# Nanobody design against a Vibrio vulnificus LprI-like domain

The binder covers a helical surface of the lysozyme inhibitor LprI-like N-terminal domain-containing protein from Vibrio vulnificus. Hydrophobic side chains run across this surface, interspersed with acidic, basic and amide groups. Every structure and outcome here is a computed prediction, plausible but untested by experiment.

Target sequence: MVNKILILLIIIYPRISYSIDNPDSPDYIANFTELSERYENEINNSKVNNVEILNAYNEYMLFLDEELNKSFLILKKKMTSENFLKLQQSQRQWILYRDMEFKLIESNWTRNNFGSSYRLSQFSYKSSVIKNRVIQLYYYANNY

Starting nanobody (VHH): EVQLVESGGGLVQAGGSLRLSCVASGIEFSNFALAWYRQPPGNERDWVATIRKFGTSYADSVKGRFTVSRDNAKNTLYLQMNSLEPEDTATYYCWDKLDEIWGQGTLVTVSS

Structure prediction before any mutation:
Amino acid sequence: MVNKILILLIIIYPRISYSIDNPDSPDYIANFTELSERYENEINNSKVNNVEILNAYNEYMLFLDEELNKSFLILKKKMTSENFLKLQQSQRQWILYRDMEFKLIESNWTRNNFGSSYRLSQFSYKSSVIKNRVIQLYYYANNY
Amino acid sequence: EVQLVESGGGLVQAGGSLRLSCVASGIEFSNFALAWYRQPPGNERDWVATIRKFGTSYADSVKGRFTVSRDNAKNTLYLQMNSLEPEDTATYYCWDKLDEIWGQGTLVTVSS
């Protein structure tokens, strides 16, 4: 509870230290991984109640989407305009990939062929797709 | 050429409603982040609302009164504005975050 509240307050009230870069470069990957693991642990600990698990995944997907957006904006501030145009093109292709991968996940892991826990598999695979991209973008940001 | 074109602005009395549209041409709207901003006369642009794949968010001043949505088949972003107040008077702009493209704006005037 307290850690989630503190994390949410930082996210909700971003004194937006990320728009005012730390010159010694924060460890974006370590910070993101710590928060991501807390969400995943909360999901694993909530397995008793399907409604609670689905709510936890919705919060996690919102967090991942926020981090995707934040990492993209950090790179905009760090990159030259020319290289940022290439990032925009790369991100557009990744969005197409994400959406197609989500369709694959939704069609392949269903109640009929995976049983009643099929939504847990779908959310796990979807969150991994986004998480991996966020890690990649924060990896780039760490090396500026 | 890539363009975003806003429409649906006009003069409306306080308490009224308008629906703004933003149509993209030359590019499909990304399924990333799209936003509405507004610029009151003599002021800077203020964020109004954002739609992303997983949710929407609103500025406190419009929450509960405005709704952002999109229609991918029409390549169109919408802003439904209800319970309009004179303080909502502004030029409204759509913004494609991924491509960093602004529209030309549509003027909304709310009379008391």

Residues are numbered sequentially along each chain, without an antibody numbering scheme. At the start, the binder's CDR1 places Phe32 against the target's Leu68, Asn69, Phe72 and Ile95. CDR2 covers the target's Met61, Asp65 and Phe102, while CDR3 spans its Phe72, Leu73, Lys76 and Arg92. Each design makes one or two substitutions in the best design so far and is compared with it.

## CDR3 and the surface around the target's Phe72

With L98P in CDR3, the design scores far below the starting nanobody. The binder's Leu98 lies against the target's Phe72, Gln91 and Arg92 and makes a backbone hydrogen bond with Gln88. The proline variant has no reliably predicted placement. Proline has less reach, lacks an amide hydrogen and restricts the backbone, any of which could disturb this arrangement.

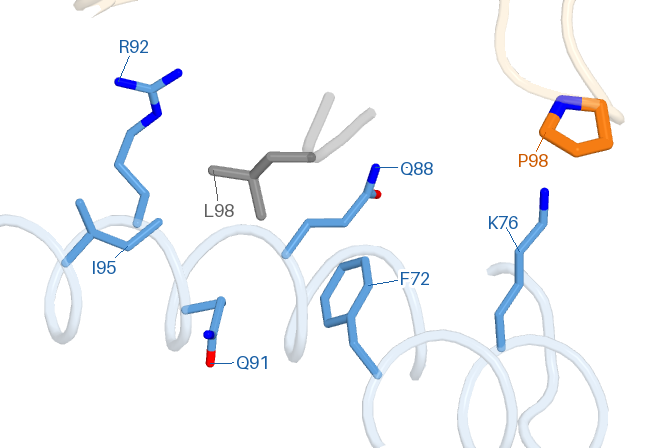
L98P is overlaid on the earlier design's pose near the target's Phe72, Gln88, Gln91 and Arg92, with the old side chain gray, the new one orange and target residues blue. In every panel, a dashed line is a polar contact in that particular model; the text follows the consensus of the predictions, so the two can differ.

K97I+D99E, both in CDR3, scores above the starting nanobody and becomes the best design so far. The binder's Lys97 touched the target's Leu73 and hydrogen-bonded to Asn69; isoleucine keeps only Leu73, a natural partner for a hydrocarbon side chain. The binder's longer Glu99 retains the salt bridge to the target's Arg92 and now also packs against it. In CDR2, Lys53 and Phe54 gain backbone hydrogen bonds with the target's Asp65, and Arg52 reaches Glu66. Either substitution could be responsible for the improvement.

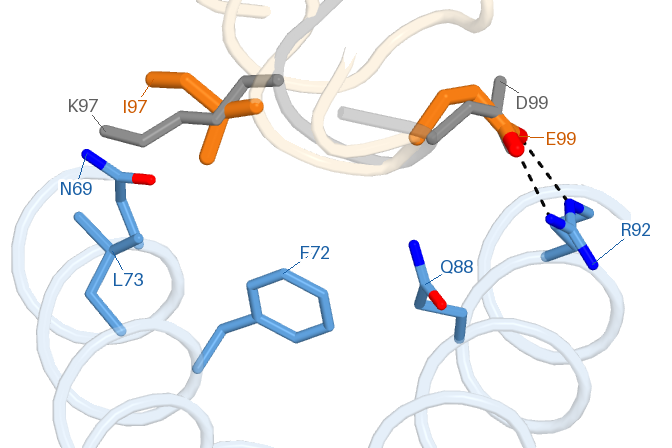
K97I+D99E is shown with the target's Asn69, Leu73 and Arg92.

The design carrying E100W scores far below this new best. The binder's Glu100, in CDR3, forms a salt bridge with the target's Lys76 and rests against Phe84. Tryptophan removes the charge and adds a bulky ring, and the complex can no longer be modelled with confidence. Lost charge pairing and crowding are both plausible causes.

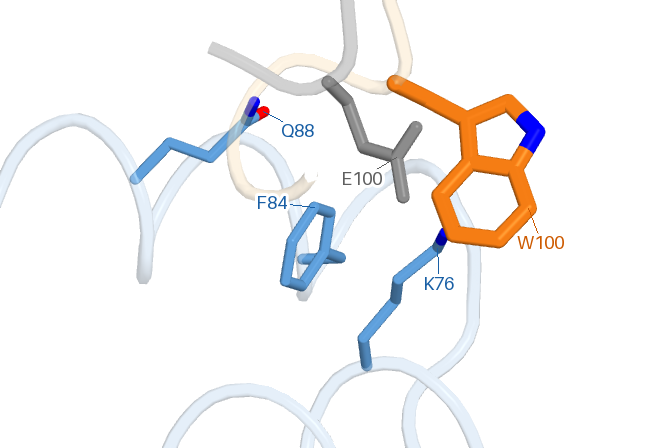
E100W is overlaid on the earlier design's pose beside the target's Lys76, Phe84 and Gln88.

L98M scores below the best design so far. The binder's Met98 keeps leucine's contacts with the target's Phe72, Gln88, Gln91 and Arg92, and even extends to Ile95, so the contacts do not explain the drop. Branched, less flexible leucine may simply fit the site more closely.

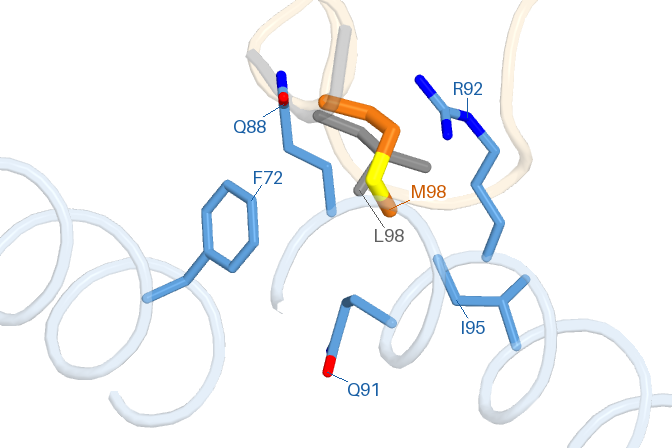
L98M is shown among the target's Phe72, Gln91, Arg92 and Ile95.

Combining I97L+L98F gives a design that scores far below the best so far. The binder's Ile97 sat on the target's Leu73, and Leu98 on Phe72, Gln91 and Arg92; the variant has no dependable pose. Both replacements are hydrophobic, which suggests that shape matters here, although their effects cannot be separated.

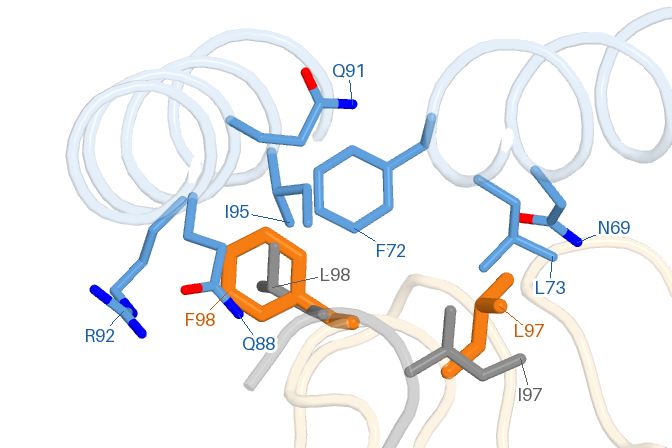
I97L+L98F is shown with the target's Phe72, Leu73, Gln91 and Arg92.

## The target's Met61 patch and the flanking contacts

In CDR2, F54P scores far below the best design so far. The binder's Phe54 covers the target's Met61, Asp65, Phe102 and Ile130 and has a backbone hydrogen bond with Asp65. With proline, the binder's position becomes uncertain. Losing the aromatic ring and constraining the backbone probably both contribute.

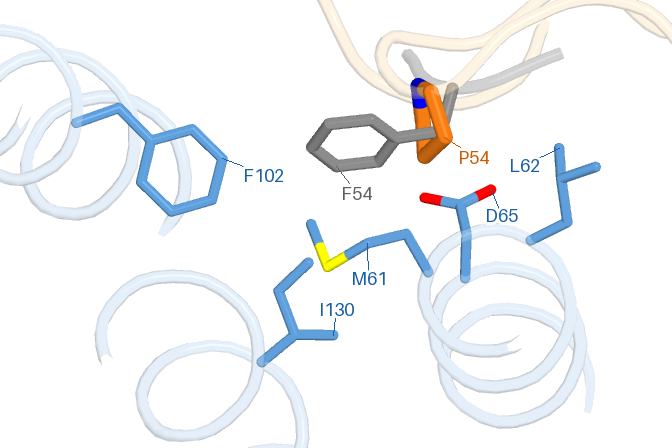
F54P is shown with the target's Met61, Asp65, Phe102 and Ile130.

F32D+F54M, spanning CDR1 and CDR2, scores below the best design so far. The binder's Met54 preserves all of phenylalanine's contacts. Its Asp32, however, gives up the target's Leu68 and Phe72, keeps Ile95, and brings a negative charge close to Asp65. Elsewhere, the binder's Arg52 gains a hydrogen bond to the target's Asn69, and Leu98 reaches Ile95. An acid in a hydrophobic site is the likelier cause of the drop, though neither substitution is tested alone.

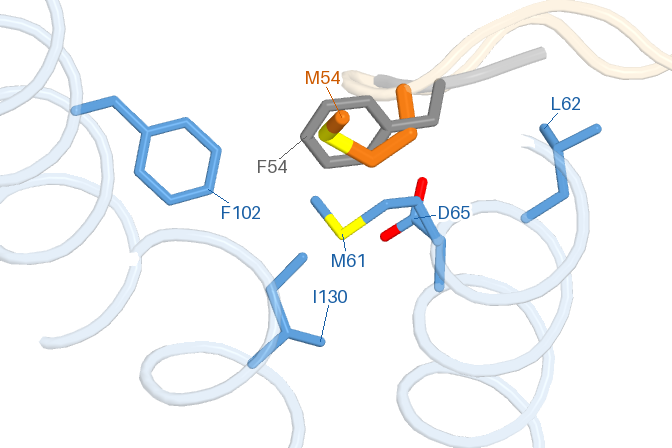
F54M is shown beside the target's Met61, Asp65, Phe102 and Ile130.

With F54Y, the design scores above the best so far and takes its place. The binder's Tyr54 keeps the packing on the target's Met61, Asp65, Phe102 and Ile130, along with the backbone hydrogen bond, and also reaches Leu62. Tyrosine plausibly suits a patch bordered by polar groups, since it retains the ring and adds a polar tip. No hydrogen bond from that hydroxyl is evident.

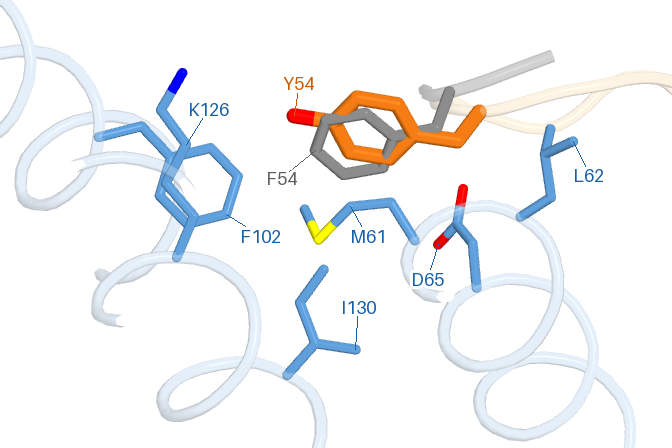
F54Y is shown with the target's Met61, Leu62, Asp65, Phe102 and Ile130.

F32L+E100I scores far below the Tyr54 design, and the binder docks differently. Its Phe32 had rested on the target's Leu68, Phe72 and Ile95, whereas Leu32 only grazes Asn58 and Leu62. The binder's Ile100, unable to form a salt bridge with the target's Lys76, ends up against the target's Asp99 and Phe102. Removing an aromatic contact and a charge pair together may leave too little to hold the original orientation.

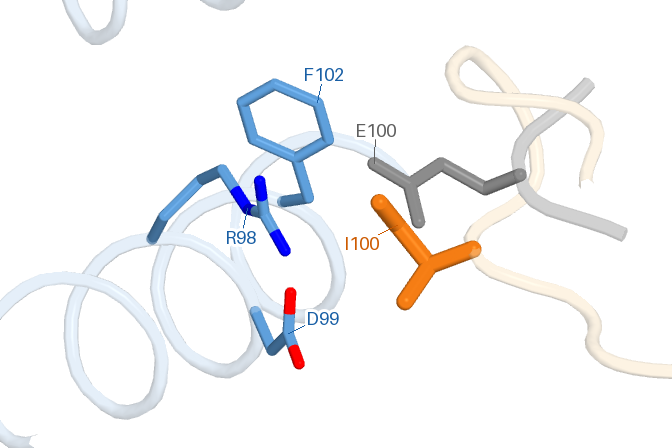
E100I is shown near the target's Arg98, Asp99 and Phe102, with the earlier binder overlaid on the variant's pose.

Pairing CDR2 and CDR3 substitutions in K53T+L98F yields a design that scores far below the best so far. The binder's Lys53 packed on the target's Arg98 and Phe102, made a backbone hydrogen bond with Asp65, and formed a salt bridge with the target's Asp99, despite the like charge of Arg98. Threonine lacks that reach and charge, while phenylalanine again enlarges the binder's side chain beside the target's Phe72. No trustworthy pose emerges. Both designs containing L98F fare badly, which casts suspicion on it without isolating it.

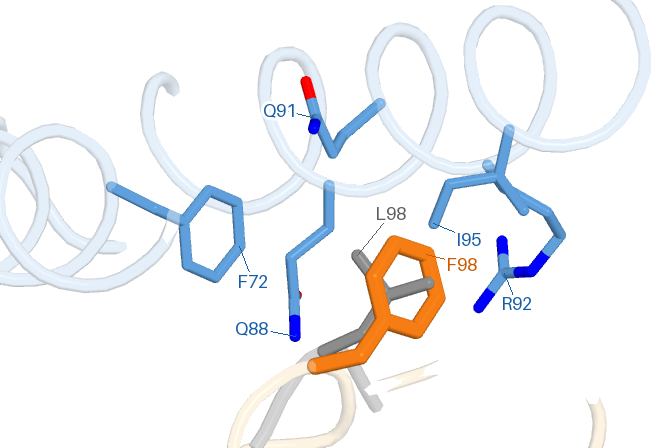
L98F is shown among the target's Phe72, Gln88, Gln91 and Arg92.

## The target's helix from Leu62 to Lys76

R52Y in CDR2 scores above the best design so far and is carried forward. By this stage, the binder's Arg52 packs on the target's Asp65 and Glu66 without a salt bridge. Tyrosine keeps both contacts and adds Leu62 and Asn69. The binder's Tyr54 lets go of the target's Leu62, and Lys53 stops packing on Arg98. Although this stretch is acidic, a broad ring lying along the helix appears to serve better than a positive charge.

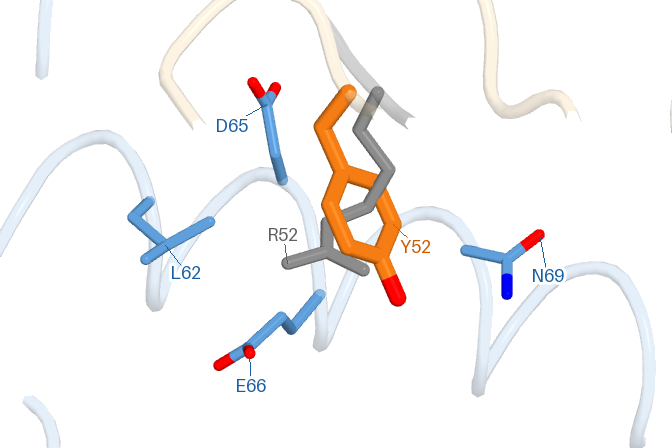
R52Y is shown against the target's Leu62, Asp65, Glu66 and Asn69.

The Y54R design scores below the one just adopted. The binder's Arg54 still touches the target's Met61 and Phe102, but loses tyrosine's packing and backbone hydrogen bond with Asp65 and sits near the positively charged Lys126. The neighbouring binder residue, Lys53, also loses its contacts with the target's Asp65 and Phe102. Charge repulsion and a loosened loop probably explain the result.

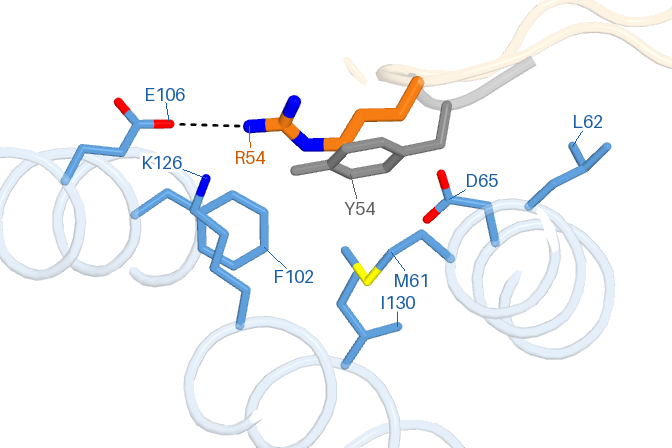
Y54R is shown with the target's Met61, Asp65, Phe102 and Lys126.

A33G+E100D, in CDR1 and CDR3, scores above the best design so far and replaces it. Where the binder's Ala33 rested on the target's Asn69, glycine makes a backbone hydrogen bond, perhaps because removing the methyl group allows a closer approach. The binder's shorter Asp100 keeps the salt bridge with the target's Lys76 but leaves Phe84. The binder also gains a hydrogen bond from Ser57 to the target's Glu66 and a backbone one between Glu99 and the target's Gln88, while its Asn31 loses a backbone bond with Arg98. The credit belongs to the pair.

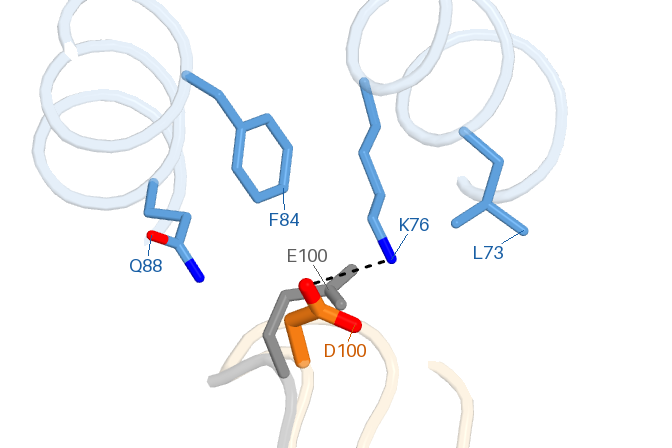
E100D is shown with the target's Leu73, Lys76, Phe84 and Gln88.

With N31W+Y52N, the design scores far below the best so far. The binder's Asn31, in CDR1, only brushed the target's Arg98 and Asp99, and tryptophan merely brushes Arg98. The binder's Asn52 retains the target's Asp65 but gives up Leu62, Glu66 and Asn69. The backbone hydrogen bond with Asn69 shifts from the binder's Gly33 to Phe32. Reduced coverage at position 52 is the more evident loss, though tryptophan may contribute.

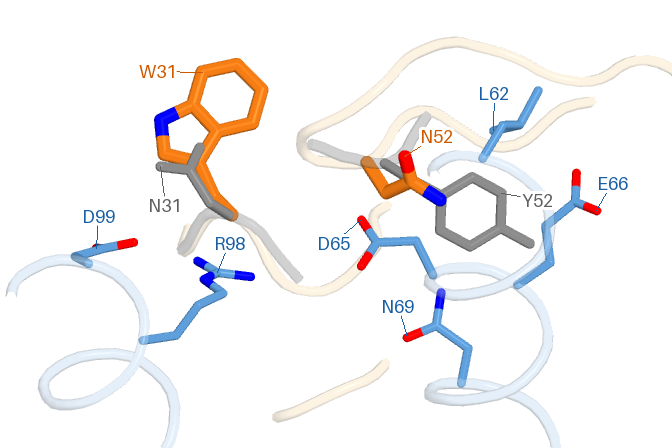
N31W+Y52N is shown with the target's Leu62, Asp65, Glu66, Asn69, Arg98 and Asp99.

Y52D on its own scores far below the best design so far. The binder's Asp52 touches the target's Asp65 and hydrogen-bonds to Asn69, but no longer covers Leu62 or Glu66. The binder's Phe32 and Gly33 both lose contact with Asn69, while Asn31 regains its backbone bond with the target's Arg98. A short acid probably covers too little of this helix and is unwelcome beside its carboxylates.

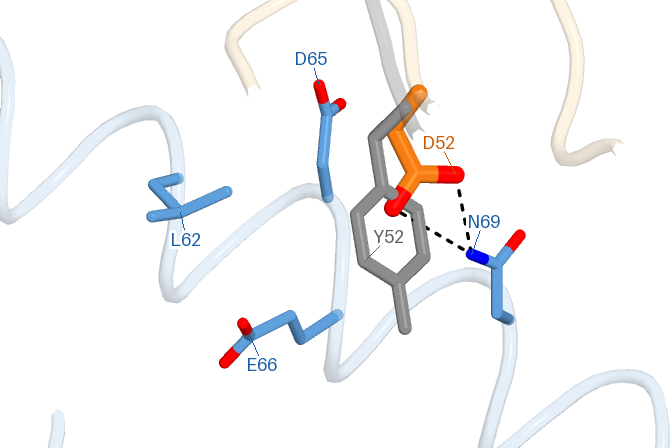
Y52D is shown against the target's Leu62, Asp65, Glu66 and Asn69.

Y52H+Y54G scores below the best design so far. The binder's His52 keeps the target's Asp65, Glu66 and Asn69, hydrogen-bonding to the last, but misses Leu62. Its Gly54 retains the backbone bond with Asp65 and vacates Met61 and Phe102. The binder's Gly33 and Lys53 lose their backbone bonds, while Asn31 bonds to the target's Arg98 and Lys53 pairs with the target's Asp99. These polar gains apparently do not make up for the lost packing and bonds, though the two substitutions cannot be judged separately.

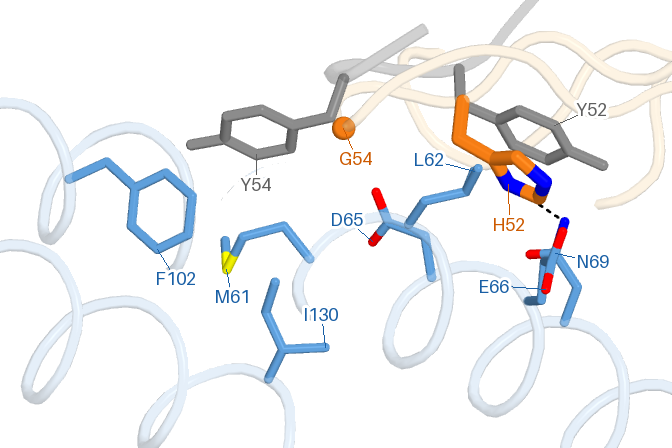
Y52H+Y54G is shown with the target's Met61, Leu62, Asp65, Glu66, Asn69 and Phe102.

## The interface as a whole

The best design overall carries A33G+R52Y+F54Y+K97I+D99E+E100D. It scores far above the starting nanobody, and its interface is predicted with confidence.

Final sequence: EVQLVESGGGLVQAGGSLRLSCVASGIEFSNFGLAWYRQPPGNERDWVATIYKYGTSYADSVKGRFTVSRDNAKNTLYLQMNSLEPEDTATYYCWDILEDIWGQGTLVTVSS

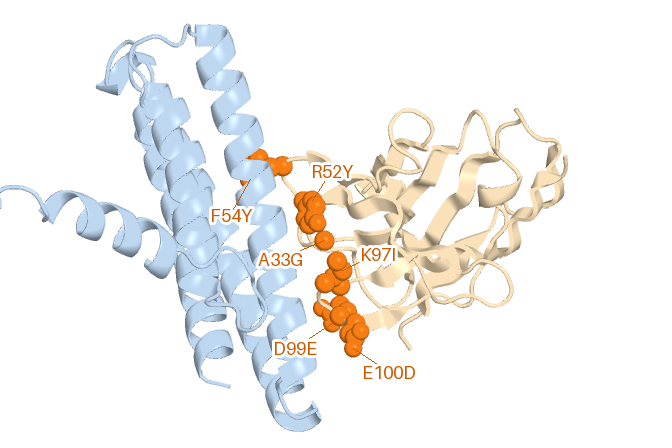
The whole final complex is shown with the target pale blue, the binder pale orange and the side chains that differ from the start as orange spheres.

The predictions favor a hydrophobic centre over the target's Leu68, Phe72, Leu73 and Ile95, supplied by the binder's Phe32, Trp95, Ile97 and Leu98. Leucine is preferred at position 98, where methionine, proline and both designs with phenylalanine score lower. In CDR2, they favor tyrosine at 52, lying along the target's Leu62, Asp65, Glu66 and Asn69, and tyrosine at 54, covering Met61 and Phe102.

Around this packing, the preferred design has acids at binder positions 99 and 100, facing the target's Arg92 and Lys76. It also has backbone hydrogen bonds with the target's Asp65, Asn69 and Gln88, the one with Asn69 coming from the binder's Gly33. The evidence for Gly33, Ile97, Glu99 and Asp100 comes only from paired substitutions.

The predictions argue against proline at binder positions 54 and 98, short polar residues at 52, arginine at 54 near the target's Lys126, and hydrophobic replacements for the acid at 100. More tentatively, they also discourage replacing the binder's Phe32 or Lys53.